Student: The target is a fibronectin type-III domain-containing protein from Salmonidae.

Target sequence: MFPLFLPDPSRLRNMHCFPKSSSSISCSWTFPDSQWDSYTVEVRQQDSWELVYALRLARDSTLLNLENLQPHRRYSVAVRVASAGLSSPAVEENVVTMIDRE

Starting minibinder: SRLSAEEIAAIAIEALGDPEYAEVLAALARDYPEDPSQEDRFFQFRGRLRTVYREEGKSREEFIAKGREVAERFGVPFDPDQ

Modelled complex:
Amino acid sequence: MFPLFLPDPSRLRNMHCFPKSSSSISCSWTFPDSQWDSYTVEVRQQDSWELVYALRLARDSTLLNLENLQPHRRYSVAVRVASAGLSSPAVEENVVTMIDRE
Amino acid sequence: SRLSAEEIAAIAIEALGDPEYAEVLAALARDYPEDPSQEDRFFQFRGRLRTVYREEGKSREEFIAKGREVAERFGVPFDPDQ
């Protein structure tokens, strides 16, 4: 029927990302305040704008571990809440992977 | 010169109101004092600042003003269109 009766989900809140190693990033969040079914994730390398990951996460996810990343590189992690075929605006977090000391 | 872990935490508390994130940044600065560069630290901070300001309903002008203030404290250039 009408998008006027099903508003887009609200932006994810309490999202934090940080580098876990030279090749990994960890992000966490709390469950959305609005109706939701799943999450979509896009990870881009900042310098090249390359889409490195495009993922869908299950409804009960509160943690995202990104692996196999390049050392000492700028990444943007964008997460949207999805509900009933609608998506929230993205919440973006900027993370730089650590240098590879070993 | 590079910011100390305590200075980074203070900036994060002042600008973001997020003591958990402030502690994460401070811990990284203590454990890895030469990594990342001040430019990369600001890149991470700026992403978080954008998110917080959107959640609080603050304007683009308010975000730019705070971003410029923080960039100066980090000793890095600020591009409002980045």
């Amino acid at each position: 029927m009408f998008p006027l009766f099903l508003p887009d989900p609200s932006r994810l809140r309490n999202m934090h990302c940080f580098p876990k190693s030279s090749s990994s990033i960890s992000c966490s969040w709390t469950f959305p305040d609005s109706q939701w079914d799943s999450y979509t994730v896009e990870v881009r390398q900042q310098d090249s704008w390359e889409l490195v990951y495009a993922l869908r996460l299950a409804r009960d996810s509160t943690l995202l571990n990104l692996e196999n990343l390049q050392p000492h590189r700028r990444y943007s992690v964008a997460v949207r809440v999805a509900s009933a075929g609608l998506s929230s605006p993205a919440v973006e977090e900027n993370v730089v992977t650590m240098i590879d000391r070993e | 010169s590079r910011l100390s872990a305590e200075e980074i935490a203070a900036i994060a508390i002042e600008a973001l109101g997020d003591p958990e994130y402030a502690e994460v940044l401070a811990a990284l600065a203590r454990d890895y004092p030469e990594d990342p560069s001040q430019e990369d630290r600001f890149f991470q901070f700026r992403g978080r600042l954008r998110t917080v300001y959107r959640e609080e309903g603050k304007s683009r002008e308010e975000f730019i003003a705070k971003g410029r203030e923080v960039a100066e404290r980090f000793g890095v250039p600020f591009d409002p269109d980045q």

Tutor: All structures and binding outcomes here are predictions, with no experiments behind them.

Student: The binder's Phe43, in helix 3, packs against target Gln46, Arg74, Asn94 and Val96. How does histidine in place of Phe43 alter recognition?

Tutor: Predicted recognition worsens sharply, and no reliable complex emerges. This patch probably needs a larger, less polar ring.

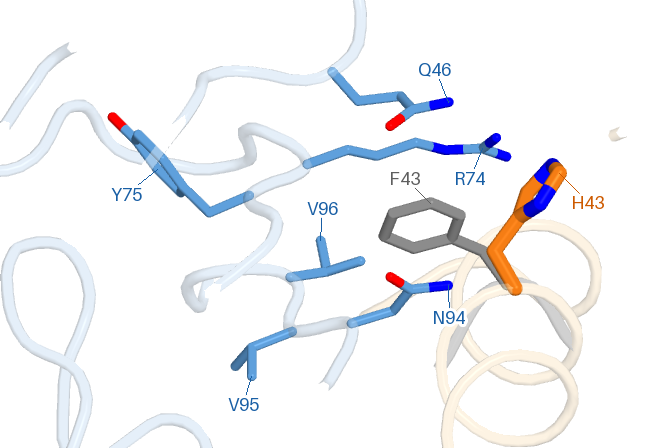
Histidine in place of Phe43 near target Arg74 and Val96, with the old side chain gray, the new orange and target residues blue. Dashes in these pictures mark polar contacts in a single prediction; only those that persist from model to model count as bonds in the text.

Student: Binder Pro36 grazes target Val96, and Gly47 grazes Glu92 and Asn94. What would you expect from alanine in place of Pro36, threonine in place of Phe43 and asparagine in place of Gly47?

Tutor: Probably much weaker binding, with no dependable model. Losing the ring is a plausible cause, though the substitutions are not separated.

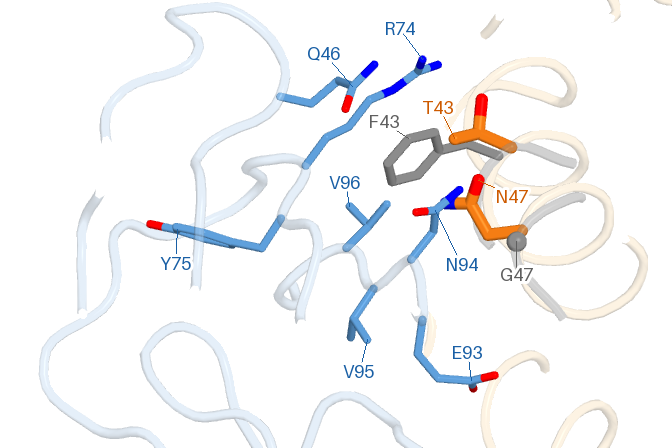
Threonine in place of Phe43 and asparagine in place of Gly47, near target Asn94.

Student: Binder Arg54 lies against target Arg11, Glu55 brushes Leu12, Arg13 and Asn14, and Gln82 brushes Arg74. Do proline in place of Arg54, serine in place of Glu55 and leucine in place of Gln82 reduce affinity?

Tutor: Yes, predicted affinity plunges and the docking becomes uncertain. Proline may disrupt helix 3, among other possibilities.

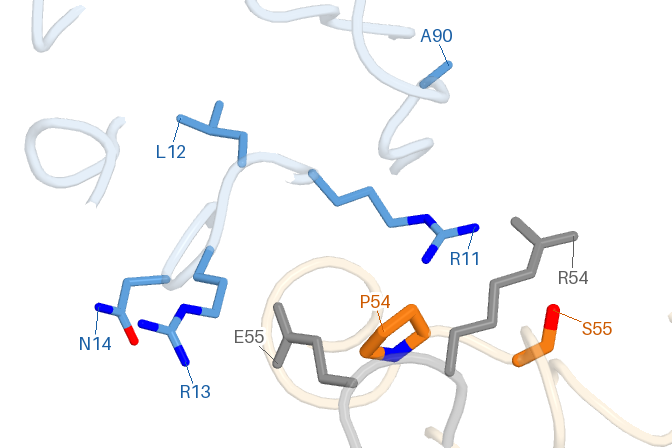
Proline in place of Arg54 and serine in place of Glu55, near target Arg11 and Arg13.

Student: Binder Glu39, in helix 3, just reaches target Arg74. Is the mutant with aspartate in place of Glu39 tighter or looser?

Tutor: Far looser in prediction, with no settled placement. The charge is preserved, and so faint a contact hardly explains the loss.

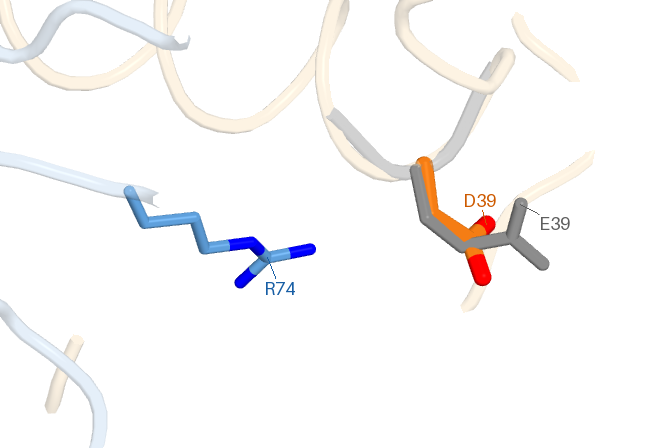
Aspartate in place of Glu39, near target Arg74.

Student: Binder Gln44 lies along target Asn94 to Val96, hydrogen-bonding to Val96's backbone, and Arg50 pairs with Glu92. Which way does binding move with isoleucine in place of Phe43, histidine in place of Gln44 and tyrosine in place of Arg50?

Tutor: Steeply downward, the prediction says, leaving no credible complex. Ring packing, a hydrogen bond and a salt bridge are all at stake together.

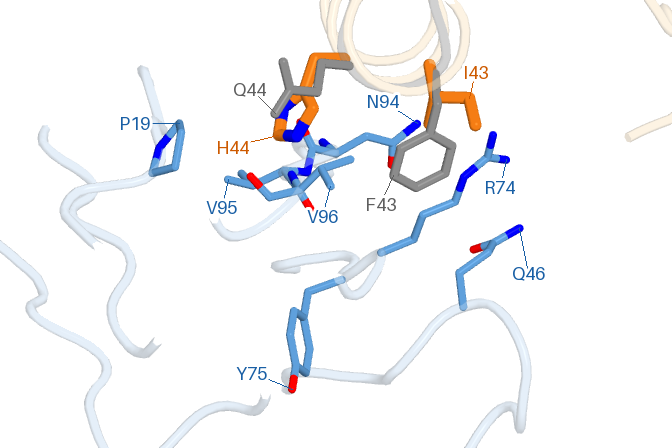
Isoleucine in place of Phe43 and histidine in place of Gln44, near target Asn94 and Val96.

Student: Binder Arg48, in helix 3, hydrogen-bonds to target Met15's backbone and forms a salt bridge with Glu93. How does tryptophan in place of Arg48 alter recognition?

Tutor: Modelled recognition is much worse, without a trustworthy arrangement. The site likely needs arginine's positive charge and flexible reach.

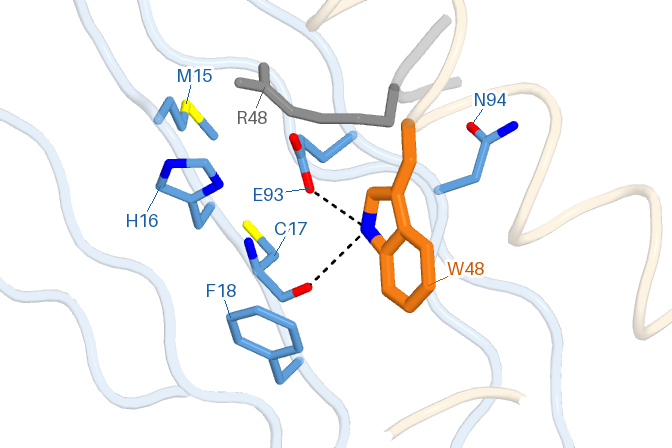
Tryptophan in place of Arg48, near target Met15 and Glu93.

Student: Binder Val24, in helix 2, rests on target Phe18. What should arginine in place of Val24 do to binding?

Tutor: Probably strengthen it greatly, so this mutant becomes the parent sequence. Arg24 still packs on Phe18. Arginine can lay its charge against an aromatic ring, but the unchanged contact does not establish that explanation.

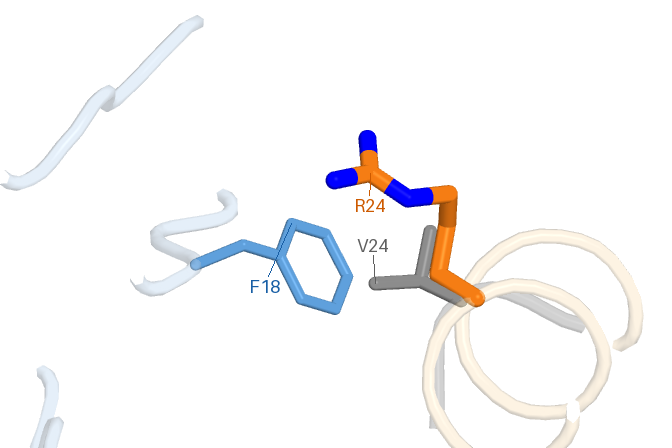
Arginine in place of Val24, beside target Phe18.

Student: Binder Asp40 bonds with target His72 and Arg74 and touches Val96, while Thr51 hydrogen-bonds to Glu92's backbone. Do leucine in place of Asp40, lysine in place of Thr51 and methionine in place of Arg54 reduce affinity?

Tutor: Yes, computed affinity falls heavily, and the binder finds no clear position. Lost polar bonds may outweigh any relief of repulsion from target Arg11.

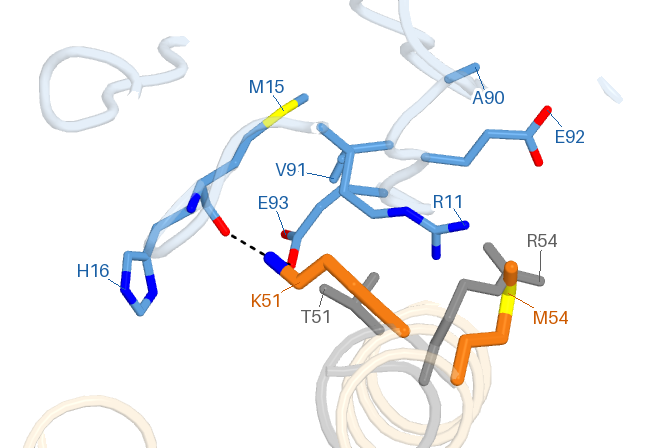
Lysine in place of Thr51 and methionine in place of Arg54, near target Arg11 and Glu92.

Student: Binder Leu28 now packs on target Phe18 and Pro19, and Arg48 also engages His16. Is a mutant with lysine in place of Leu28, proline in place of Gly47 and asparagine in place of Arg48 tighter or looser?

Tutor: Predicted to be much looser, with no convincing fit. Charge on a nonpolar patch, proline within a helix and a lost salt bridge could each contribute.

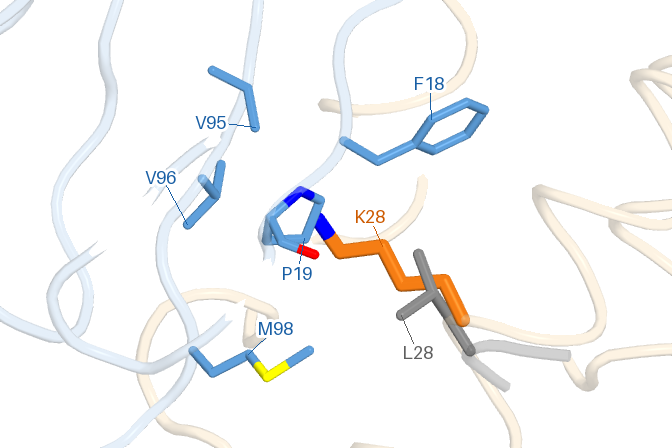
Lysine in place of Leu28, near target Phe18 and Pro19.

Student: Binder Lys58, in a loop, has no lasting target contact. Where does binding go with tyrosine in place of Lys58?

Tutor: Far downward in the model, which cannot place the binder reliably. The contacts offer no explanation.

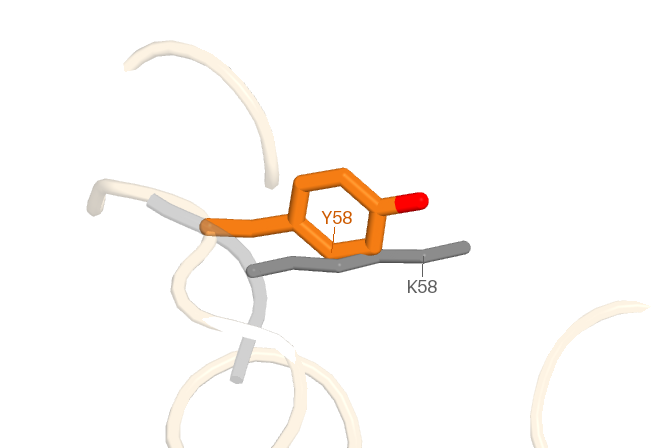
Tyrosine in place of Lys58, with no target residue close enough to draw.

Student: Back at the binder's contacts with target Phe18, Pro19 and Glu93, how do leucine in place of Arg24, asparagine in place of Leu28 and tyrosine in place of Arg48 alter recognition?

Tutor: Predicted recognition deteriorates badly, with no defined complex. Both arginines go, along with leucine's nonpolar packing, so the blame cannot be divided.

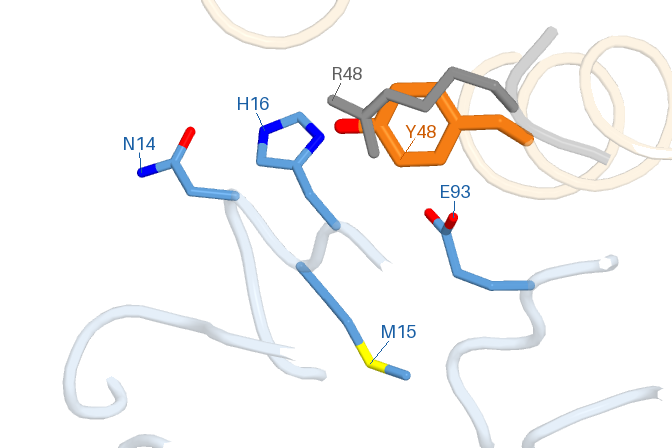
Tyrosine in place of Arg48, near target His16 and Glu93.

Student: Binder Tyr21, in helix 2, packs on target His16 and Phe18. What would you expect from tryptophan in place of Tyr21?

Tutor: Probably little change in binding. Tryptophan covers the same residues, suggesting that either aromatic serves. The parent sequence keeps tyrosine.

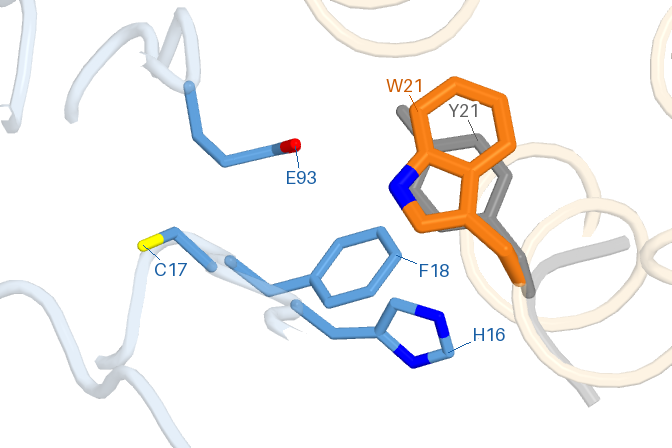
Tryptophan in place of Tyr21, beside target His16 and Phe18.

Student: At the binder's contacts with target Asn94, Val96 and Arg11, do tyrosine in place of Phe43, alanine in place of Gln44 and glutamate in place of Arg54 reduce affinity?

Tutor: Yes, predicted affinity decreases. Tyr43 keeps the packing and adds hydrogen bonds to target Gln46 and Tyr75's backbone, and Glu54 pairs with Arg11. But Ala44 only skims Asn94, and losing glutamine's packing and hydrogen bond may outweigh those additions.

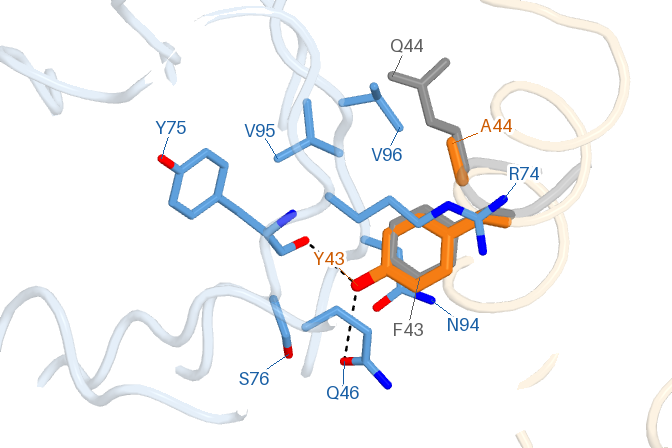
Tyrosine in place of Phe43 and alanine in place of Gln44, near target Gln46, Tyr75 and Val96.

Student: At the binder positions facing target Phe18, Glu93 and Arg13, do histidine in place of Arg24, glutamate in place of Arg48 and arginine in place of Glu55 make a tighter or looser mutant?

Tutor: A far looser one is predicted, its placement unresolved. The charge reversals could set up repulsion from target Glu93 and Arg13.

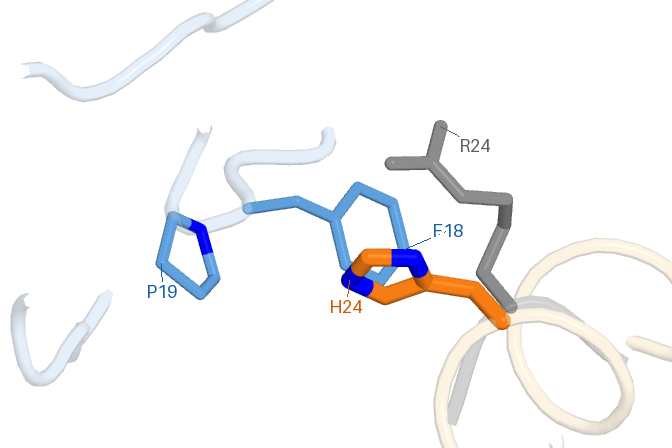
Histidine in place of Arg24, near target Phe18 and Pro19.

Student: Binder Asp35, in a loop, touches target Ile99 and hydrogen-bonds to its backbone. Which way does binding move with methionine in place of Asp35, phenylalanine in place of Asp40 and isoleucine in place of Thr51?

Tutor: Sharply downward in prediction, with no believable docking. Nonpolar side chains probably cannot replace the polar bonding at these positions.

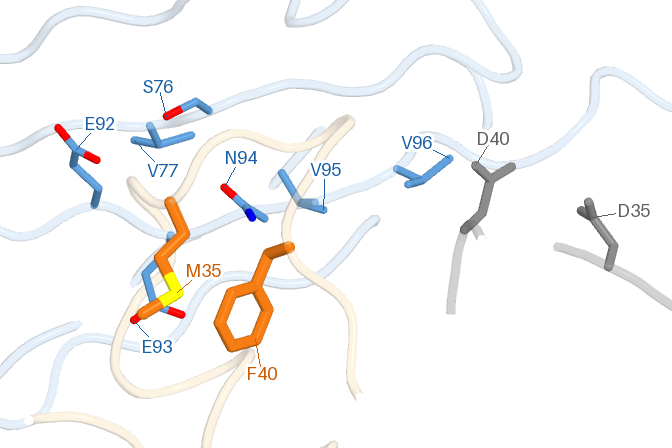
Methionine in place of Asp35 and phenylalanine in place of Asp40, with target Glu92 to Val96.

Student: Binder Glu55 only brushes the target loop around Arg13. How does phenylalanine in place of Glu55, alone, alter recognition?

Tutor: Computed recognition worsens greatly, and the complex is uncertain. Negative charge may matter near target Arg11 and Arg13, even without close contact.

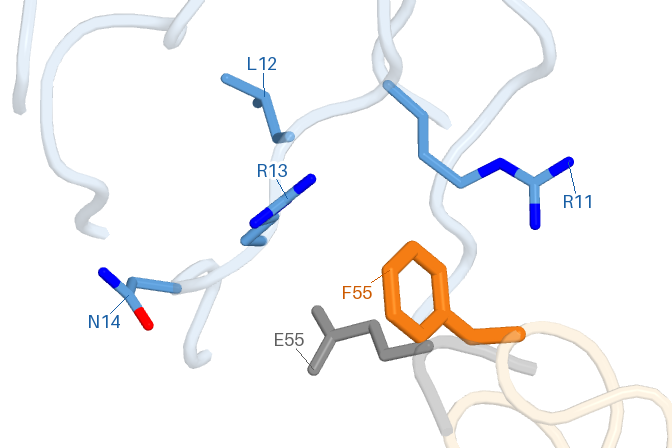
Phenylalanine in place of Glu55, near target Arg11 and Arg13.

Student: And what should lysine in place of Glu55 do, beside that same loop?

Tutor: Probably weaken binding greatly. Lys55 makes only glancing contact with target Arg13, a like charge, which again suggests a preference for an acid.

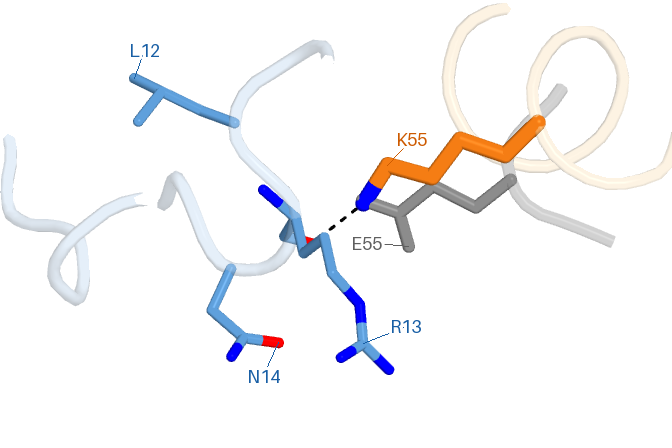
Lysine in place of Glu55, near target Leu12, Arg13 and Asn14.

Student: Binder Pro19, Pro36 and Arg46 make no persistent target contacts in the parent sequence. Do threonine in place of Pro19, tyrosine in place of Pro36 and valine in place of Arg46 reduce affinity?

Tutor: No, predicted affinity increases, and this becomes the parent sequence. Tyr36 packs on target Val96 and hydrogen-bonds to its backbone, Val46 grazes Asn94, and Thr19 stays clear. The tyrosine may be responsible, but no mutant isolates it.

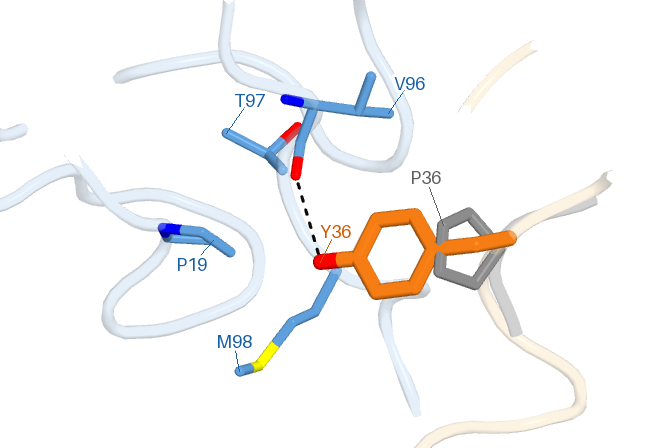
Tyrosine in place of Pro36, beside target Val96 and Met98.

Student: Binder Asp35 now contacts target His72, Met98 and Ile99 and pairs with Arg101, while Glu34 has no regular partner. Are we tighter or looser with tyrosine in place of Glu34, tyrosine in place of Asp35 and glutamine in place of Phe43?

Tutor: Looser, by prediction, so the parent sequence stays. Tyr34's backbone bonds to target Arg101, Tyr35 packs on Met98, Ile99 and Arg101, and Tyr36 gains Pro19. However, Gln43 scarcely reaches Arg74 and Val96, Asp40 loses both, and position 35 loses its salt bridge. Those losses likely dominate.

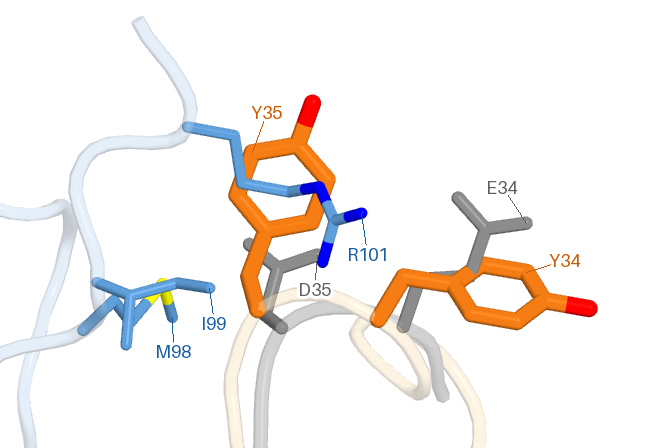
Tyrosine in place of Glu34 and of Asp35, near target Met98, Ile99 and Arg101.

Student: Which design is best overall?

Tutor: The one carrying Thr19, Arg24, Tyr36 and Val46. Its interface is confidently modelled, and its predicted binding far exceeds the starting design's.

Final sequence: SRLSAEEIAAIAIEALGDTEYAERLAALARDYPEDYSQEDRFFQFVGRLRTVYREEGKSREEFIAKGREVAERFGVPFDPDQ

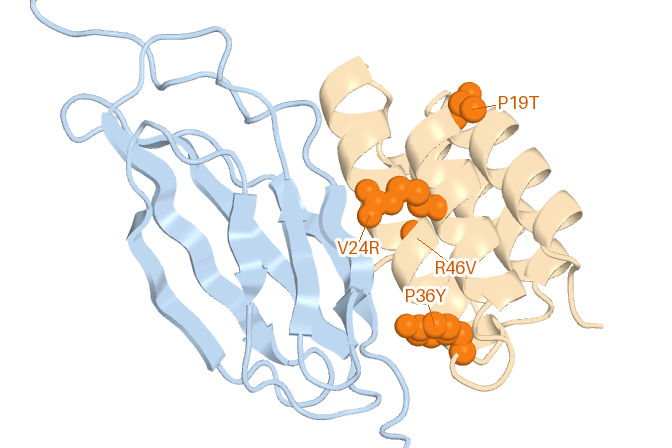
The final complex, with target pale blue, binder pale orange and side chains differing from the start as orange spheres.

Student: What does this target want from a binder?

Tutor: The predictions favor Phe43 against target Arg74, Asn94 and Val96, Arg48 reaching Met15 and Glu93, and Arg24 on Phe18, with a large aromatic at binder position 21. They also favor keeping Glu39 and Lys58, for unclear reasons, and Glu55 near the target's arginine-bearing loop.

With evidence only from combined substitutions, they favor acids at binder positions 35 and 40 for target Arg101 and Arg74, nonpolar Leu28 on Pro19, and Tyr36, Gln44 and Thr51 hydrogen-bonding to the backbone of the strand from Glu92 to Val96.

They argue against smaller or more polar rings at binder position 43, losing the charge at 48 or 55, and probably prolines in helix 3 or nonpolar replacements for those hydrogen-bonding residues.